# Substitutions in a minibinder against a polymerase nucleotidyl transferase domain

The target was a polymerase nucleotidyl transferase domain-containing protein from Pseudomonadota.

Target sequence: MTRSRLLEQLSALRPWLKSQGVTRMAVFGSHARDEAGPKSDIDLLVEFAPGRTPDLFAFAGLKLELERRLGAPVDLFTPNSLHPGLRERIEGSLIDA

Starting binder: MKLEELARLLRKYAGGNPEIAAALLQVIMRLRSASDDERVIEKYSRYIPIGPSELRELDREARAAA

Predicted complex (target, then binder):
């Protein structure tokens, strides 16, 4: 899936993502560089409104629903789950959806 | 699988960080469905503060508890 196609699909999901407490969804990795192949994972950084961060099982549910809608494996991360230095390094390459 | 036991295990490896625990659940899910375990382990150990040895041990413990 191309970067443009992925961003279109995520934009269409925005109302549903907002209903789940999501305040930011950003793409990184191969899709952000527009270098994804047919088997590439979709790497997403997600942020939640205060008090809206899901528990670990609800978070897994969000990942699974994204996979169902996008048709590819999704790896979903929050800023607080990342290596501290990595968060800073990828910030300049994040593509906000 | 006993979900409370799994949650306790994930929280142990996450050092009390619930967002890391959620990332670790993704690792377990990927390792159960993927044939490319080493790729998943290497990727996540680069992105979250949990090393490859810890991820392998977590997976072994999760499988033993199943």

All structures and outcomes described here are a structural model's predictions, unverified by experiment.

## L25M/M29Y/Y47T

L25M/M29Y/Y47T ranked lower than the starting design. In binder helix 2, L25 and M29 had both rested against target A60, which neither replacement reached. In helix 3, T47 kept a backbone hydrogen bond to target H83 but was too short to meet target F28 as Y47 had. Thinner hydrophobic packing was a plausible cause.

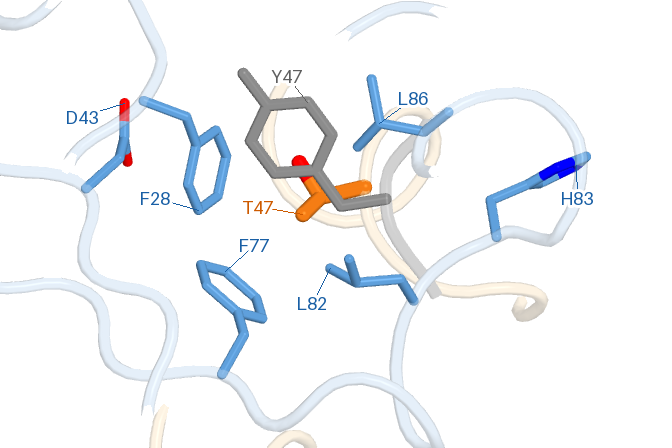
Y47T near target F28, F77, H83 and L86, with the old side chain gray, the new one orange and target residues blue. Throughout, dashed lines are the polar contacts of just the one model drawn; the text goes by what most predictions agree on, which may be fewer bonds.

## R11Y/A21L/L25R/I48L

R11Y/A21L/L25R/I48L was far less likely to bind, by the model, which found no reliable placement for it. Binder L25 had nestled among target L56, F57 and A60, a nonpolar patch probably unsuited to a charged arginine. Binder R11 and A21 had only grazed target L56, and I48 had lain against target F77.

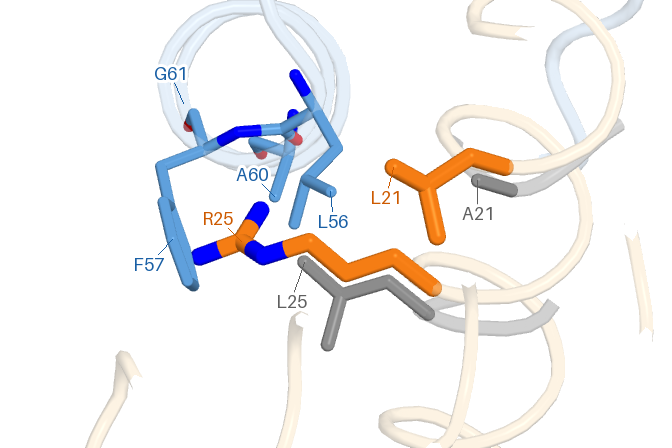
L25R and A21L overlaid on the earlier design's pose, near target L56, F57 and A60.

## E19H/K43V/Y47T

E19H/K43V/Y47T was predicted to be severely damaging, and no dependable complex emerged. Binder E19 had hydrogen-bonded to target T78 and N80, while binder K43 had formed salt bridges with target D41, D43 and D75. Valine cannot pair with those acids, though the threonine and histidine may also have contributed.

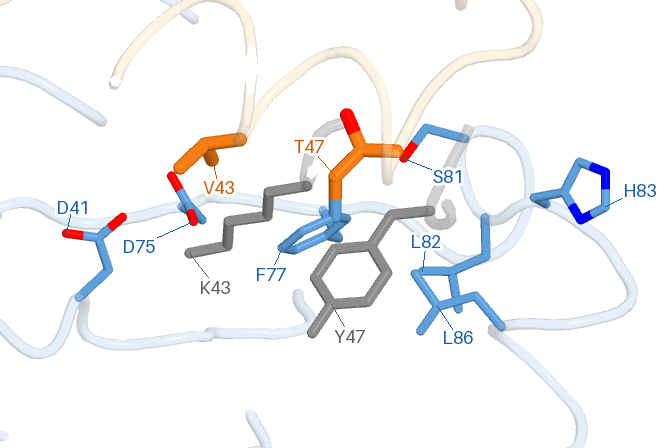
Y47T and K43V beside target D41, D75, F77 and L86.

## N17S/E19W/R46F

The N17S/E19W/R46F mutant ranked lower. S17, in a binder loop, lost the asparagine's hydrogen bond to the backbone of target N80. W19 reached target F48 and S81 but gave up the glutamate's hydrogen bonds, and F46 settled against target L86. Binder A7, I20 and A22 also lost packing, so the new aromatic contacts apparently did not cover the cost.

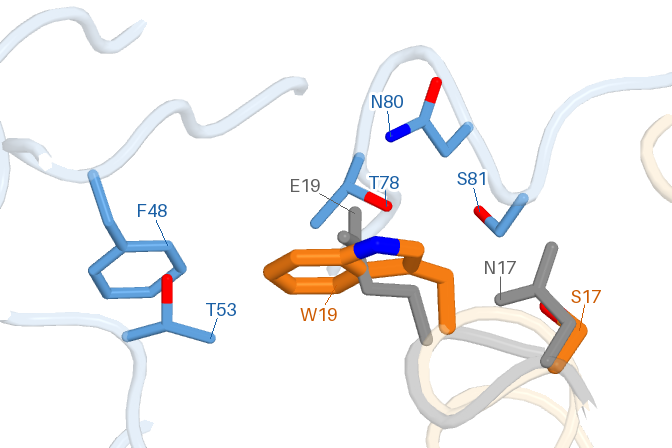
E19W and N17S with target F48, T53, T78, N80 and S81.

## A23S/R46L/Y47W

The model predicted that A23S/R46L/Y47W would destabilize the complex. Binder positions 23 and 46 barely reached the target before or after. W47 kept the tyrosine's contacts and added target D43, placing a large ring beside an acid. With no contact lost, the interface offered no clear explanation.

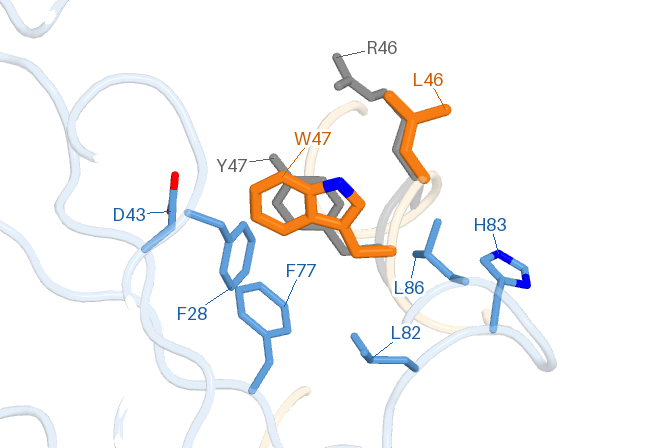
Y47W and R46L near target F28, D43, F77 and L86.

## L3R/E19D/Y47K/I50V

L3R/E19D/Y47K/I50V was predicted to be advantageous and became the current lead. Binder K47 gave up target F28 but formed salt bridges with target D43 and D75, while retaining F77, L86 and the backbone bond to H83. Lysine probably suited this spot because its hydrocarbon stem can pack while its charged tip reaches the acids, although no mutant tested it alone.

Binder R3 still lay against target F57, the shorter D19 kept the hydrogen bond to target T78, and V50 had no lasting contact. Binder I20 lost its packing, and the salt bridges from binder R39 to target D41 and binder K43 to target D43 disappeared.

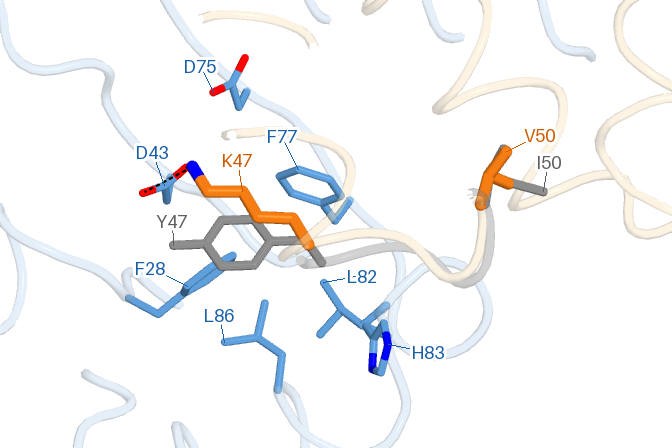
Y47K and I50V, shown with target F28, D43, D75, F77 and L86.

## R30Y/Y44F/G51S

R30Y/Y44F/G51S ranked higher still and took over as the current lead. Binder R30 had paired with target D41, E67 and D75, but sat close to the like-charged target K63. Y30 hydrogen-bonded to both K63 and D75 and kept a bond to the V74 backbone, suggesting that a neutral polar group fitted these mixed charges better.

Binder F44 lost the tyrosine's hydrogen bond to target D75 but still packed there and on F77; S51 stayed clear of the target. Binder N17, I20 and R39 regained their starting contacts. The credit could not be assigned to any single substitution.

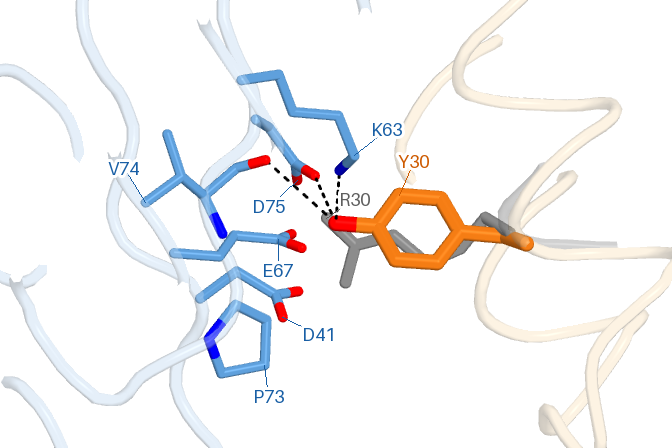
R30Y among target D41, K63, E67, V74 and D75.

## D19G/M29E/E42D/K47H

By the model, D19G/M29E/E42D/K47H was less likely to bind than the current lead. Binder G19 lost the hydrogen bond to target T78, and the charged E29 left the methionine's niche at target A60, K63 and L64. H47 touched target F28 but lost the salt bridge to target D43, which binder K43 picked up. Binder position 42 made no stable contact. The losses along helix 2 may have mattered most.

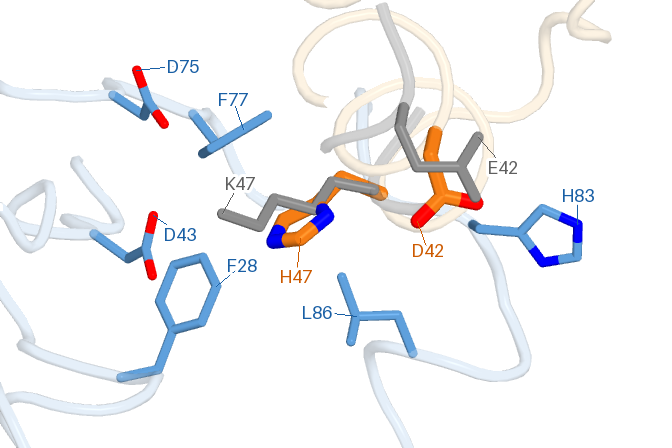
K47H and E42D, shown with target F28, D43, F77 and L86.

## R3L/N17E/D19G/I20Q

R3L/N17E/D19G/I20Q also ranked below the current lead. Binder L3 packed on target F57 as arginine had. However, E17 and G19 lost the hydrogen bonds to target N80 and T78, respectively, and Q20 only brushed target S81. Binder A7, A22 and L25 shed hydrophobic contacts too, as though loosening the start of helix 2 had unsettled its neighbours.

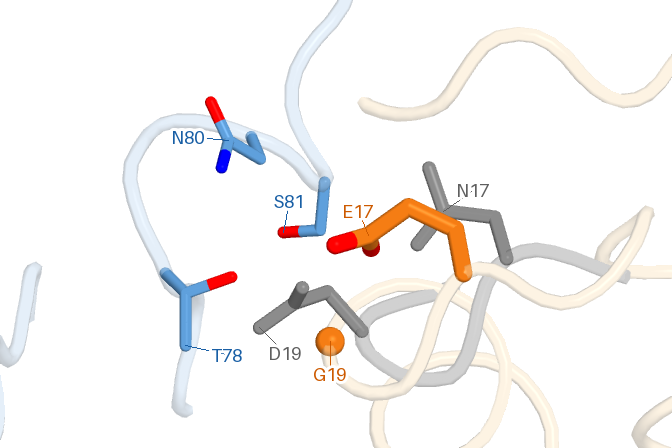
D19G and N17E beside target T78, N80 and S81.

## Y30I/K43Y/I48Y/P49Y

Y30I/K43Y/I48Y/P49Y was predicted to destabilize the complex greatly and gave no trustworthy pose. Isoleucine lacks the hydroxyl that binder Y30 had offered target K63 and D75, and tyrosine lacks the charge that binder K43 had offered D41 and D75. Large rings also replaced the binder loop residues that had rested on target F77 and H83, possibly crowding them.

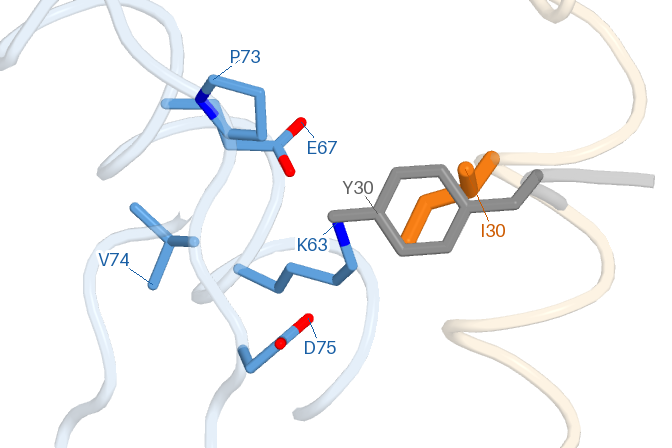
Y30I with target K63, E67, V74 and D75.

## A23V/S33G/S35D

A23V/S33G/S35D was predicted to be tolerated, ranking about level with the current lead, and was not carried forward. Binder V23 added packing on target F77 without evident benefit. Binder loop positions 33 and 35 made no sustained target contact in either form.

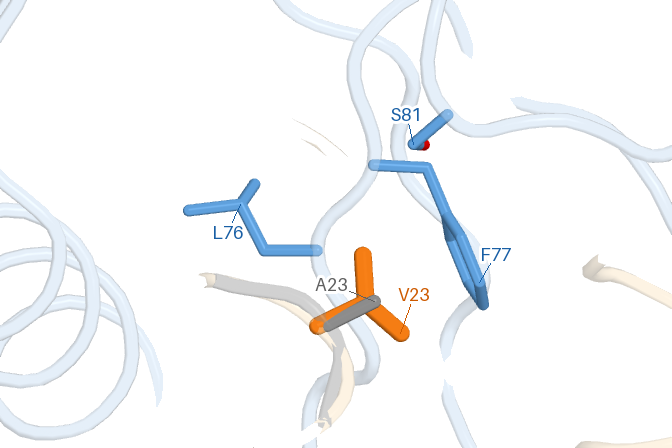
A23V next to target L76, F77 and S81.

## A21L/Q26N/R39K/S45L

The A21L/Q26N/R39K/S45L mutant ranked far lower, with no credible bound position. Binder Q26 had packed against target K63 and L76 and hydrogen-bonded to the L76 backbone; asparagine carries the same amide but may have been too short to reach. K39 preserved the charge that had paired with target D41, while the leucines added bulk at the interface's margins.

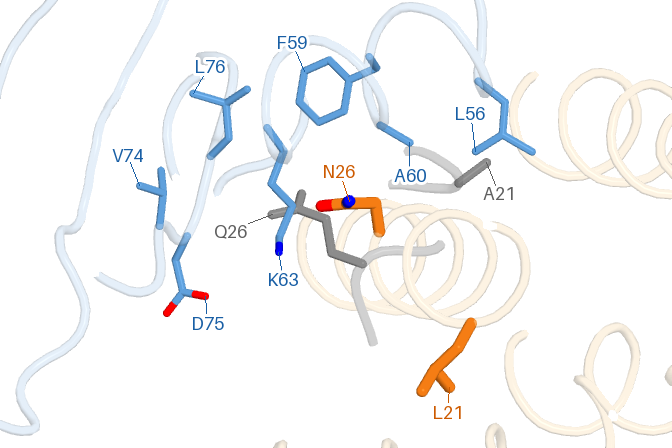
Q26N and A21L near target L56, K63 and L76.

## L10V/Q26V/K47H/P49Y

For L10V/Q26V/K47H/P49Y, the prediction was severe damage, and the model could not place the binder reliably. Binder V26 had no amide to offer the target L76 backbone, and H47 was a poor substitute for lysine's charge near target D43. Binder P49 had packed on target H83, whereas L10 was peripheral. An earlier mutant had stayed docked with H47, which cast more suspicion on positions 26 and 49.

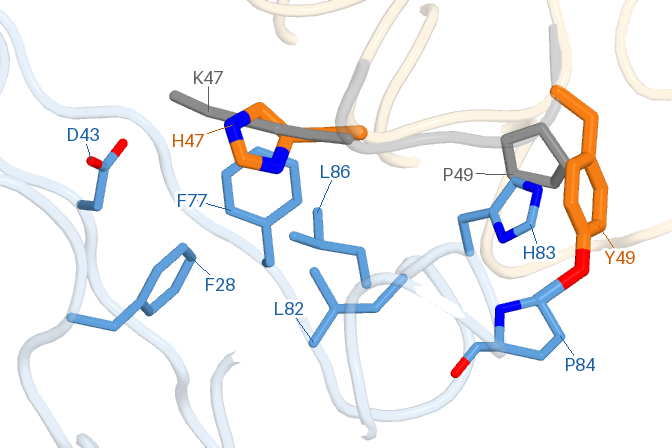
K47H and P49Y with target D43, F77, H83 and L86.

## N17H/D19L/R39K/F44A

N17H/D19L/R39K/F44A was much less likely to bind, by the model, and its pose was unresolved. The substitutions replaced the binder's hydrogen-bond partners for target N80 and T78, shortened the basic residue facing D41, and removed the ring covering D75 and F77. Disturbing polar and hydrophobic anchors together was probably too much.

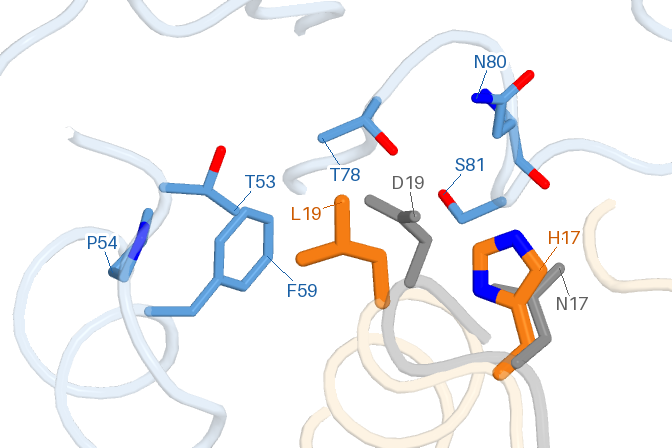
D19L and N17H near target T78, N80 and S81.

## N17Q/L25M/K47N

N17Q/L25M/K47N ranked far below the current lead. The binder shifted on the target, leaving Q17 and M25 without stable partners. Binder N47 merely grazed target F57, having lost the lysine's contacts with D43, F77, H83 and L86. Binder A7, A22 and Y30 lost contacts as well, and the trigger for the shift could not be singled out.

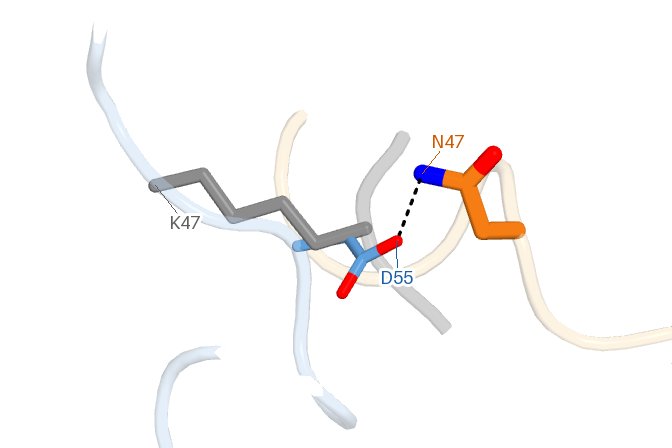
K47N near target D55, with the old binder overlaid on the new pose.

## L9I/I28L/S35D

L9I/I28L/S35D left the ranking essentially unchanged and was not kept. None of these binder positions, in helix 1, helix 2 and a loop, engaged the target steadily before or after, which likely explained the tolerance.

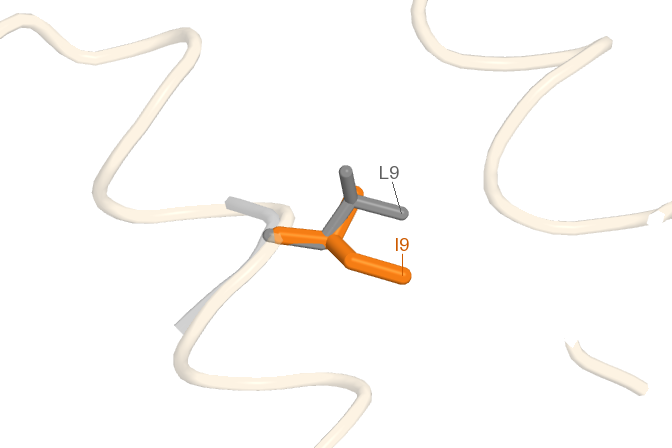
L9I, with no target residue close enough to be drawn.

## The final design

The best design overall carried L3R/E19D/R30Y/Y44F/Y47K/I50V/G51S. It ranked higher than the start, and its interface was predicted with confidence.

Final binder: MKREELARLLRKYAGGNPDIAAALLQVIMYLRSASDDERVIEKFSRKIPVSPSELRELDREARAAA

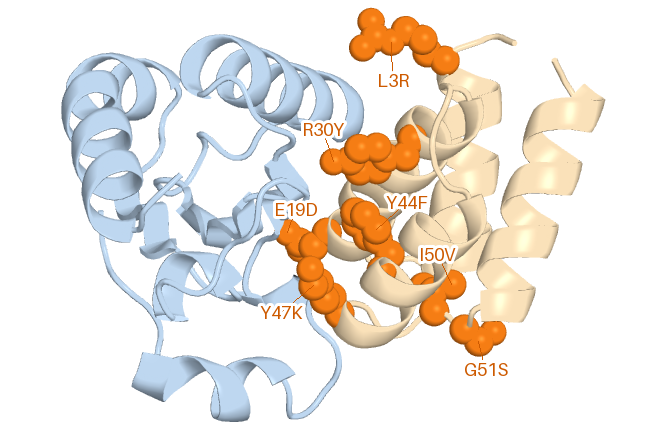
The final complex, with the target pale blue, the binder pale orange and side chains that differ from the start as orange spheres.

## What the target wants from a binder

Substitutions were always tested in groups, so preferences at individual positions are inferences. The predictions favor nonpolar binder residues, A22, L25 and M29, against the target helix spanning L56 to L64. They also favor hydrogen bonds from binder N17 to the target N80 backbone, from a short acid at binder 19 to T78, and from binder Q26 to the L76 backbone.

Target D41, D43 and D75 are best met, in the model, by basic residues at binder 39, 43 and 47, with lysine at 47 also packing on target F77 and L86. Between target K63 and D75, the neutral hydroxyl of binder Y30 appears preferable to another positive charge. An aromatic ring at binder 44, together with I48 and P49, covers target F77 and H83.

The predictions argue against charges at binder 25 or 29, shorter side chains at 26, loss of the hydrogen bonds at 17 and 19, and loss of positive charge at 43 or 47. Extra aromatic bulk brought no predicted gain at 19, 46, 47 or 49, and changes confined to positions away from the target made little difference.